# A nanobody against a LysR substrate-binding domain

The target is a LysR family substrate-binding domain-containing protein from Hyphomicrobiales, possibly just one domain of it.

Target sequence: MEQARLRARRIAQGEVGTLHVGFNEIAGRRREMPRFLQAFRNAYPEISLQLHFMMSQLQIDALRKGDLDAGFVLRHRGERTEFRTIRVGEDNFVIALPSDSRLAHRTEITLADLDGQSIIMPNPRNNAVTHERLTNMLREAGVSLQVTQFADNENTIMNLVDAGMGLAFLNRSICPGKDQGIILRPLAEFSLPVDLELVWRDSITNPALTLFVNLVRRMAGDADLADSLMETGMA

Starting nanobody: QVQLQESGGGLVQAGGSLRLSCAASGSNFSNAAMGWYRQAPGKQREFVAISNSRRTHYAGSVKGRFTISRDNAKNTVYLQMNSLEPEDTAVYYCNVIVDLKQYWGQGTQVTVSA

The predicted pose of the binder on its target:
């Protein structure tokens, strides 16, 4: 009887139940999400954590419908949102090049170096904000690129770059395999930072989500302090 | 200065085969990507296949039916088209990318009759 009463109280407090969390390719490749999930499983072992791999825009749609409790998404700075957010990491776009291109030997690549060259662009139906931001920045810089293909995901982009179909903008945190003929290079005079964020609906109806959000907020704050101490040589 | 000479188009019945070729000259093509696009009447030009020394990639609509290959000594790319369907009817364009710059052939007509 006491065990059943304690379990019912845990259910009411959100310590038993199910939590649906979305994540994209970048969140899956970075250290932040796995660290949060491990800590959460340790703290709340009776919560069933259901992970859903989906692109950021699809996560947004699922959050609106209530099919996800939260999602790990990339957001451009200044992008408006209807959701509550916690910033958990930062990424930026770099140039992906075929490893045998002349530009791959440069330590620094400028926007002018790209003019007239072939490019693979993210498909706007899946990455509308990214496509718009890239297109606007290139236009404002007077850079004309010849789009050879739209691609739906980062793995496809990497394969097409490796095939020599064009250059591309990729997130810095993508790590090409050793057998891929791709070089990543920073772009001088260009920065398109994106934040990795946990996002959820303003109205929380799942008590397990409150526990997860609080844990992520605490851990994201601790990680920022630890990173700052490492950068200054202080532990 | 880059010149592309396409050949091998024509009329074929559904289920048949054709082999397109594109000979490139006027540059160093050792690191070039060579491939094919096509454009049906009233439609946008679409990717078919591309190959370089490391990778080959096909459009989903042609995968398993079309095979791209190269003769590097002749700077020539081939497209073997098997199991042709009327929907494959288009002008096929050779596309060569040297140092991330594109060059296009004049196109060769492929017509697949029902």
């Amino acid at each position: 009887m006491e065990q059943a009463r304690l379990r019912a109280r845990r259910i009411a407090q959100g310590e038993v139940g199910t939590l649906h969390v979305g994540f994209n390719e970048i969140a899956g490749r970075r250290r932040e999400m796995p660290r949060f999930l491990q800590a959460f499983r340790n703290a709340y072992p009776e919560i069933s954590l259901q992970l859903h791999f989906m692109m950021s825009q699809l996560q947004i749609d699922a959050l609106r419908k209530g099919d996800l409790d939260a999602g790990f998404v990339l957001r451009h700075r200044g992008e408006r949102t209807e959701f509550r957010t916690i910033r958990v990491g930062e990424d930026n776009f770099v140039i992906a090049l075929p490893s045998d291109s002349r530009l791959a030997h440069r330590t620094e690549i400028t926007l002018a170096d790209l003019d007239g060259q072939s490019i693979i662009m993210p498909n706007p139906r899946n990455n509308a904000v990214t496509h718009e931001r890239l297109t606007n920045m290139l236009r404002e810089a007077g850079v004309s690129l010849q789009v050879t293909q739209f691609a739906d995901n980062e793995n496809t982009i990497m394969n097409l770059v490796d095939a020599g179909m064009g250059l591309a903008f990729l997130n810095r945190s993508i790590c090409p395999g050793k057998d891929q003929g791709i070089i990543l290079r920073p772009l001088a005079e260009f920065s398109l930072p994106v934040d990795l964020e946990l996002v959820w609906r303003d109205s929380i109806t799942n008590p397990a989500l409150t526990l997860f959000v609080n844990l992520v907020r605490r851990m994201a704050g601790d990680a920022d302090l630890a990173d700052s101490l490492m950068e200054t040589g202080m532990a | 200065q880059v010149q592309l000479q396409e050949s091998g188009g024509g009329l074929v019945q559904a289920g048949g085969s054709l082999r397109l070729s594109c000979a490139a000259s006027g540059s160093n093509f050792s690191n070039a990507a060579m491939g094919w696009y096509r454009q049906a009447p009233g439609k946008q030009r679409e990717f078919v296949a591309i190959s370089n020394s490391r990778r080959t990639h096909y459009a989903g609509s042609v995968k398993g039916r079309f095979t791209i290959s190269r003769d590097n000594a002749k700077n020539t790319v081939y497209l073997q088209m098997n199991s042709l369907e009327p929907e494959d009817t288009a002008v096929y364009y050779c596309n060569v990318i040297v140092d991330l710059k594109q060059y296009w052939g004049q196109g060769t007509q492929v017509t697949v009759s029902a």

The site includes the target's helical Asn159, Leu160, Asp162 and Ala163, the following loop carrying Met165, and nearby Ser118 and Thr148. Numbering is sequential along each chain, not by antibody convention. All structures and outcomes here are model predictions, plausible but untested by experiment.

## The CDR2 and CDR3 contacts

After Asp99Glu + Lys101Pro, does the binder attach better than before?

Prediction: No, it attaches far less well. In CDR3, binder Asp99 forms a salt bridge with target Arg102, while binder Lys101 only grazes the surface. The variant cannot be placed reliably. Glutamate's extra length or proline's rigid backbone may disturb the loop.

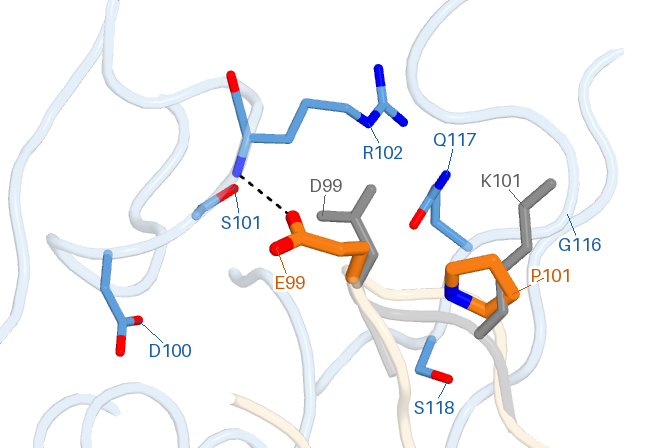
Asp99Glu + Lys101Pro, with old side chains gray, new ones orange, and target residues, including Arg102 and Ser118, blue. Dashes in these pictures mark polar contacts in a single prediction; the text goes by what most predictions agree on, which may be fewer bonds.

Is it true that Ile50Val + His57Tyr leaves binding unaffected?

Prediction: No, binding rises greatly. In CDR2, the smaller Val50 still rests against target Met165, while Tyr57 meets target Asn159 instead of Leu160. Binder Arg55 gains a hydrogen bond to the target's Asp179 backbone, suggesting that the loop settles more favorably. This becomes the working design.

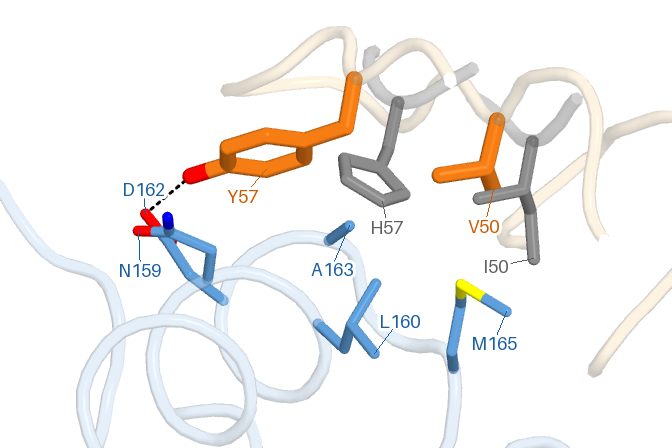
Ile50Val + His57Tyr beside target Asn159, Leu160 and Met165.

Does Val50Ile + Leu100Asn leave binding intact?

Prediction: No, it severely impairs binding. Binder Val50 touches target Met165, and binder Leu100 nestles among target Pro98, Ser101, Gln117, Gly166 and Leu167. No dependable pose emerges, so the contacts cannot explain why this pair fares poorly in this background.

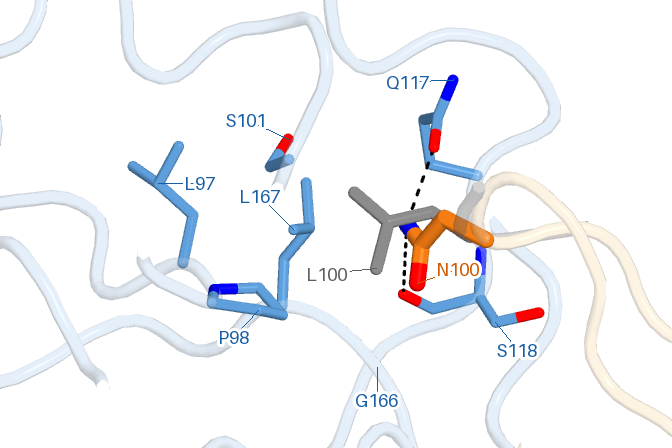
Leu100Asn among target Pro98, Gln117, Ser118 and Leu167.

Would Tyr57Asp + Ile97Leu outcompete the working design?

Prediction: No, it would plausibly lose by far. Binder Tyr57 and Ile97 lie against target Asn159 and Met165, respectively; their replacements' contacts are uncertain. A short acid may suit the helix poorly, or leucine's different branching may spoil the fit.

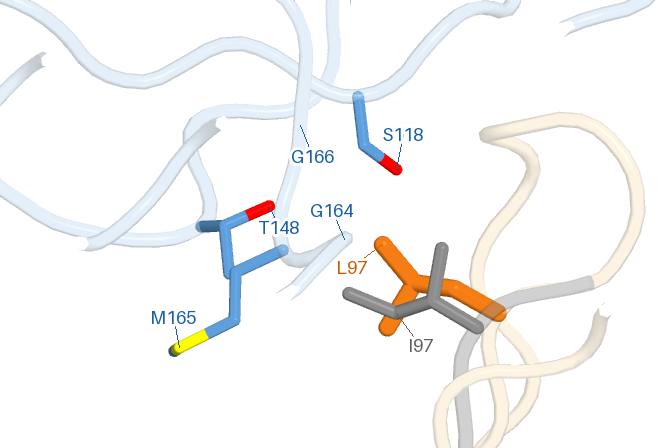
Ile97Leu near target Gly164 and Met165.

## The helix end and the Ser118 strand

Does the binder attach better after Asn52Trp + Asn95Tyr?

Prediction: No, it attaches much less well. Binder Asn52 hydrogen-bonds to the backbone of target Asp162 and Ala163, while binder Asn95 just brushes target Thr148. The variant finds no clear placement, perhaps because bulky rings cannot fit where these small amides sit.

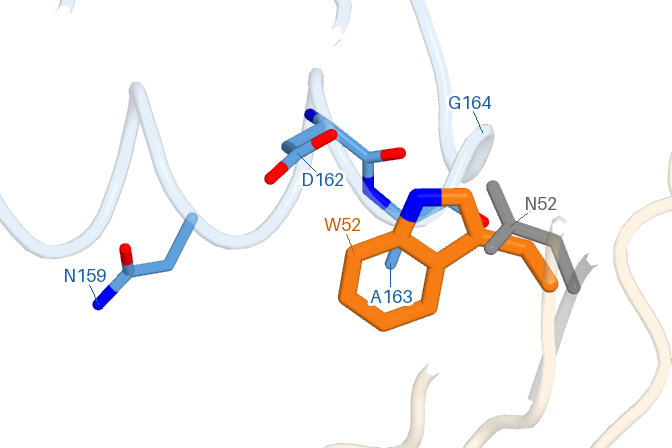
Asn52Trp, laid onto the earlier design's pose, beside target Asp162 and Ala163.

Is binding unaffected by Asn52Asp + Leu100Glu?

Prediction: No, it drops sharply, and the pose is uncertain. Aspartate lacks the amide donor that binder Asn52 offers the target backbone, and may be repelled by target Asp162. Glutamate puts another charge where binder Leu100 meets the target's nonpolar Leu167. Either could be costly.

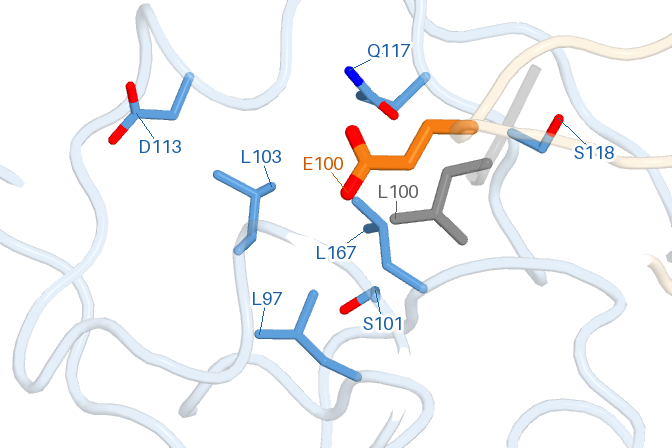
Leu100Glu, laid onto the earlier design's pose, near target Gln117, Ser118 and Leu167.

Does Tyr57Val + Leu100Asn + Gln102His preserve binding?

Prediction: Yes, and it improves it. Binder Val57 touches both Asn159 and Leu160 on the target helix. Binder Asn100 trades leucine's broad packing for added hydrogen bonds to target Gln117 and the Ser118 backbone. At binder position 102, glutamine's bond to the target Gln146 backbone gives way to a histidine lying against target Thr148 and Met165 and bonding to the latter's backbone.

Elsewhere, binder Arg55 gains a hydrogen bond to target Asn159, while binder Asp99 loses some contact with target Arg102. Binder Asn100 also appears in an earlier losing variant, so its effect seems to depend on its partners. All three substitutions carry forward.

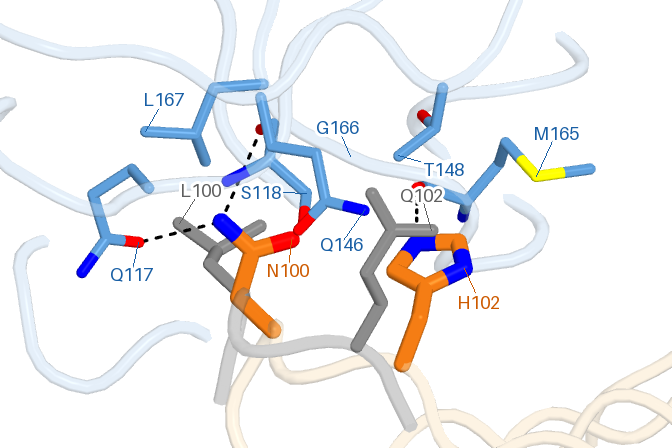
Leu100Asn + Gln102His with target Gln117, Ser118, Thr148 and Met165.

## Around target Met165 and Asp162

Would Ala33Gly + Val50Ile + Ser53Asp outcompete the working design?

Prediction: Plausibly not; they look evenly matched. In CDR1, Gly33 gives up alanine's contact with target Gly164, while binder Ile50 reaches target Ala163 as well as Met165. Binder position 53 makes no lasting contact either way. Small gains and losses may cancel, and the working design stays.

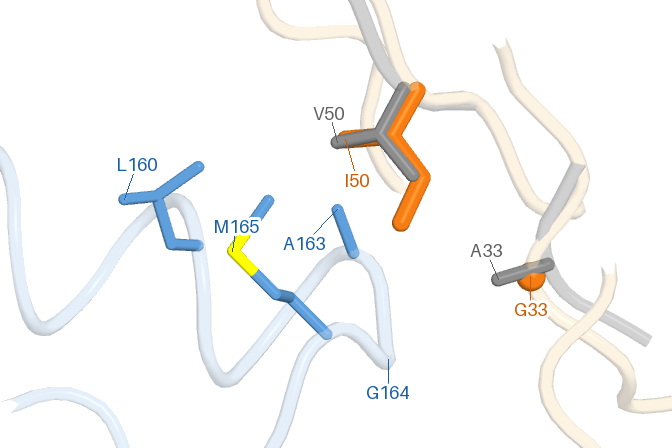
Ala33Gly + Val50Ile beside target Ala163, Gly164 and Met165.

After Arg55Leu + Asn100Asp + His102Asn, does the binder attach better?

Prediction: No, it attaches far less well, with no trustworthy pose. Leucine cannot reproduce binder Arg55's salt bridges to target Asp162 and Asp179, aspartate removes a hydrogen-bond donor near target Ser118, and asparagine lacks histidine's ring. Their separate effects are unresolved.

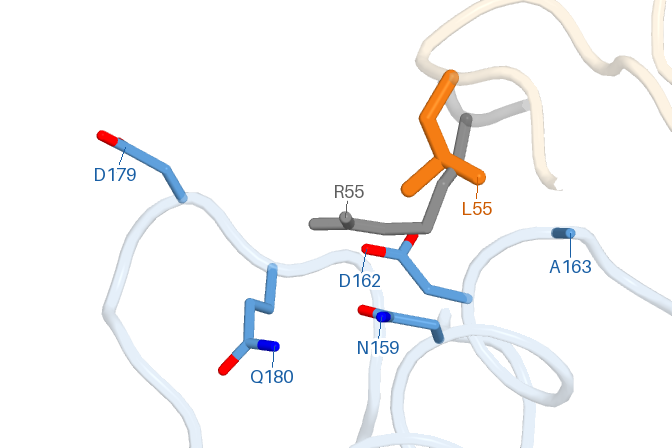
Arg55Leu near target Asn159, Asp162 and Asp179.

Is it true that Ser51Gly + Arg54Ile + His102Asn leaves binding unchanged?

Prediction: No, binding falls steeply. Binder Ser51 hardly reaches the target, but binder Arg54 pairs with target Asp100 and Asp162, and binder His102 covers target Met165. The new contacts are unknown; lost charge pairing, lost ring packing or a looser CDR2 could contribute.

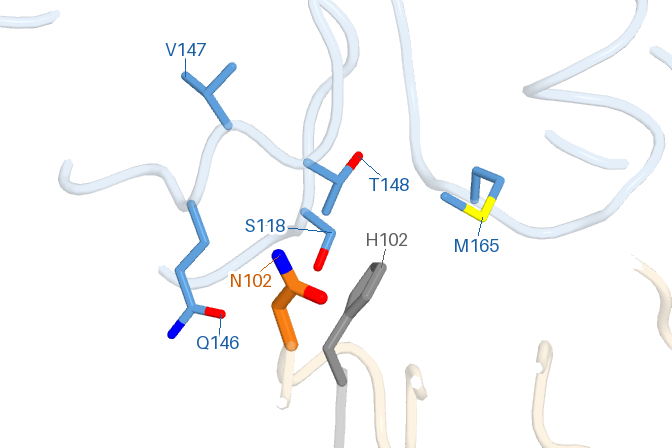
His102Asn beside target Thr148 and Met165.

Does Asn52Met + Ile97Phe + His102Tyr leave binding intact?

Prediction: No, it greatly weakens it, and no convincing pose results. Methionine cannot supply binder Asn52's hydrogen bonds. Binder Ile97 only skims target Gly164 and Met165, yet larger rings there and in place of His102 may crowd that loop.

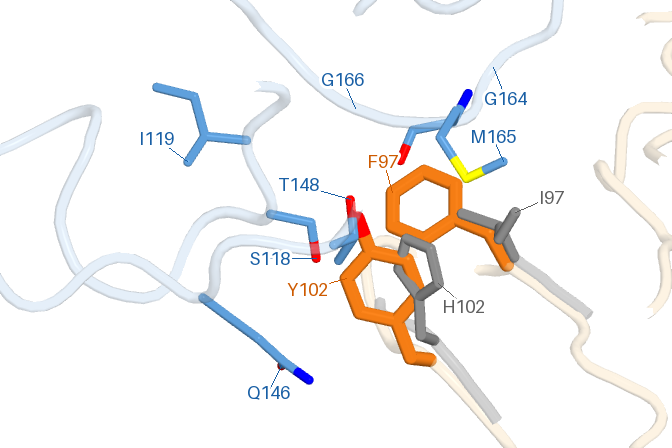
Ile97Phe + His102Tyr, laid onto the earlier design's pose, near target Thr148 and Met165.

## The target's exposed backbone

Would Ala33Pro + Asn52Gly + Asn100Asp outcompete the working design?

Prediction: No, it would plausibly lose heavily. Binder Pro33 keeps alanine's contact with target Gly164, but binder Gly52 loses the hydrogen bonds to the helix end. Binder Asp100 exchanges its bonds to target Gln117 and Ser118 for a salt bridge with target Arg102, apparently too little compensation.

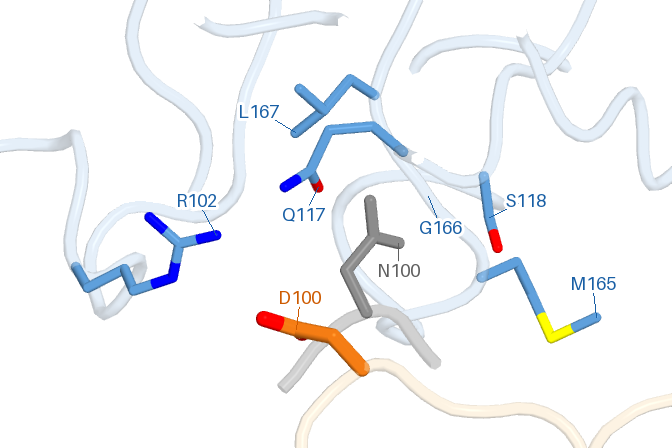
Asn100Asp with target Arg102, Gln117 and Ser118.

Does the binder attach better with Asn52Tyr + Val57Phe + Asn100Phe?

Prediction: No, it attaches much less well. Aromatic rings replace both backbone-binding amides and the compact valine beside target Leu160. Crowding and lost hydrogen bonds are possible causes, though the variant's placement is too uncertain to tell.

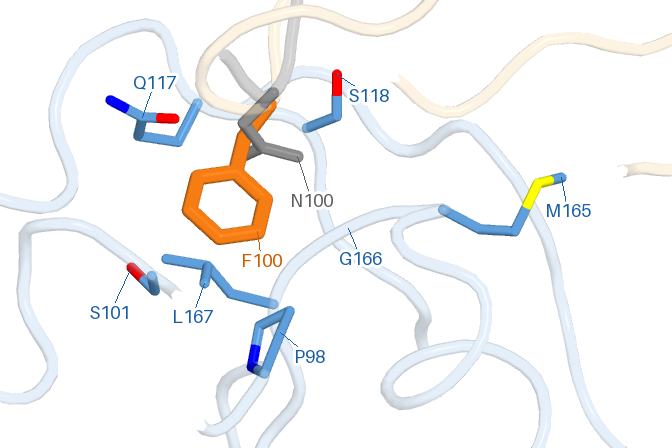
Asn100Phe among target Gln117, Ser118 and Leu167.

Would Ala33Gly + Asn100Thr + His102Leu leave binding unaffected?

Prediction: No, binding would drop greatly, and the pose is unresolved. Binder Gly33 is tolerated in the evenly matched variant, which points toward CDR3. Threonine may not reach target Gln117 as asparagine does, and leucine cannot make histidine's bond to the target Met165 backbone.

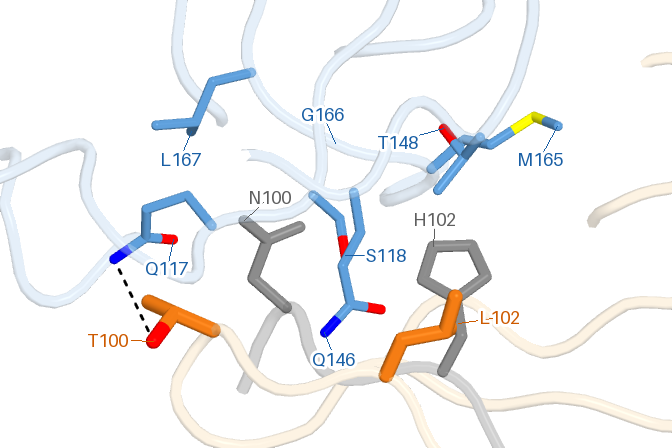
Asn100Thr + His102Leu near target Gln117, Ser118 and Met165.

## CDR2 along the helix

Does Asn52Gly + Arg55Leu preserve binding?

Prediction: No, it badly impairs it. Binder Leu55 still lies against target Asn159 and Asp162, without arginine's polar bonds. Binder Gly52 again forfeits the bonds to the target Asp162 and Ala163 backbone, a likely cost, though not one tested alone.

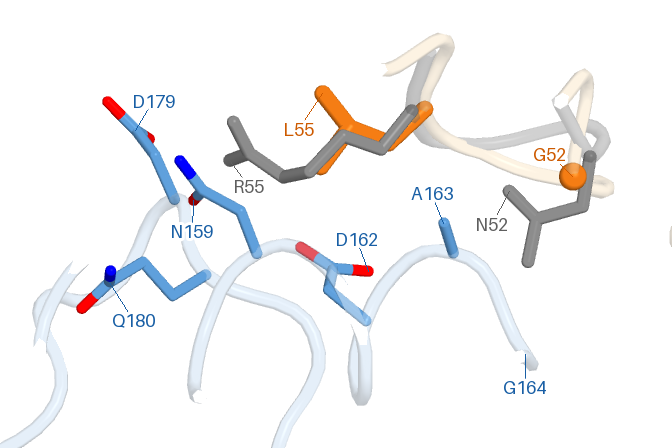
Asn52Gly + Arg55Leu beside target Asn159, Asp162 and Ala163.

Would Val50Ile + Arg55Ile + Ile97Val outcompete the working design?

Prediction: Yes, plausibly it would. Binder Ile55 retains arginine's packing against target Asn159, Asp162 and Ala163, suggesting that the salt bridges here are dispensable. Binder Ile50 stays on target Met165, and binder Val97 remains peripheral. Binder Arg54 and Asn100 gain contact with target Gly181 and Leu167, respectively, although Arg54 loses its bridge to target Asp100 and binder Tyr37 lets go of target Thr148 and Met165. Improved fit may outweigh these losses. The substitutions are kept together.

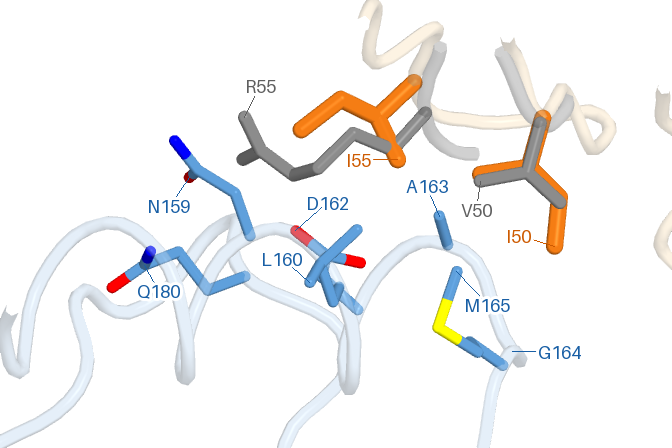
Val50Ile + Arg55Ile with target Asn159, Asp162, Ala163 and Met165.

## What the target wants

This last variant is the best overall, with a confidently modelled interface and far better predicted binding than the start.

Final nanobody: QVQLQESGGGLVQAGGSLRLSCAASGSNFSNAAMGWYRQAPGKQREFVAISNSRITVYAGSVKGRFTISRDNAKNTVYLQMNSLEPEDTAVYYCNVVVDNKHYWGQGTQVTVSA

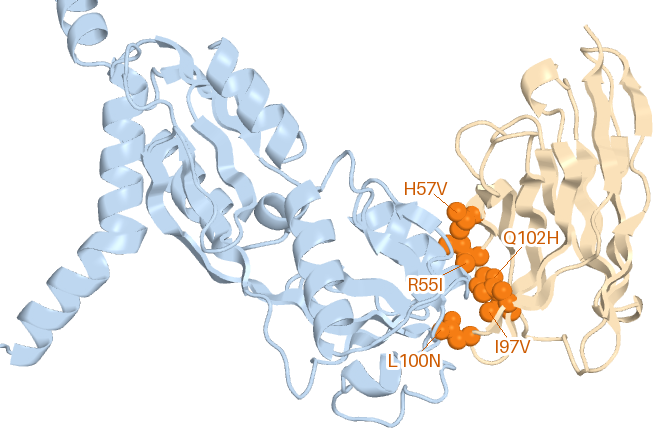
The final complex, with the target pale blue, the binder pale orange, and side chains that differ from the start as orange spheres.

The predictions favor compact polar side chains that bond to the target's backbone: binder Asn52 at target Asp162 and Ala163, binder Asn100 at target Ser118, and binder His102 at target Met165. Around them, they favor nonpolar packing by binder Phe47, Ile50, Ile55 and Val57 across the target helix and Met165, with binder Arg54 supplying a positive charge for target Asp162.

They disfavor replacing binder Asn52, placing acids at binder positions 57 or 100, and adding aromatic bulk at 97 or 100. Every variant changes several residues at once, so these are predicted preferences of combinations, and a substitution that fares poorly with one partner may do well with others.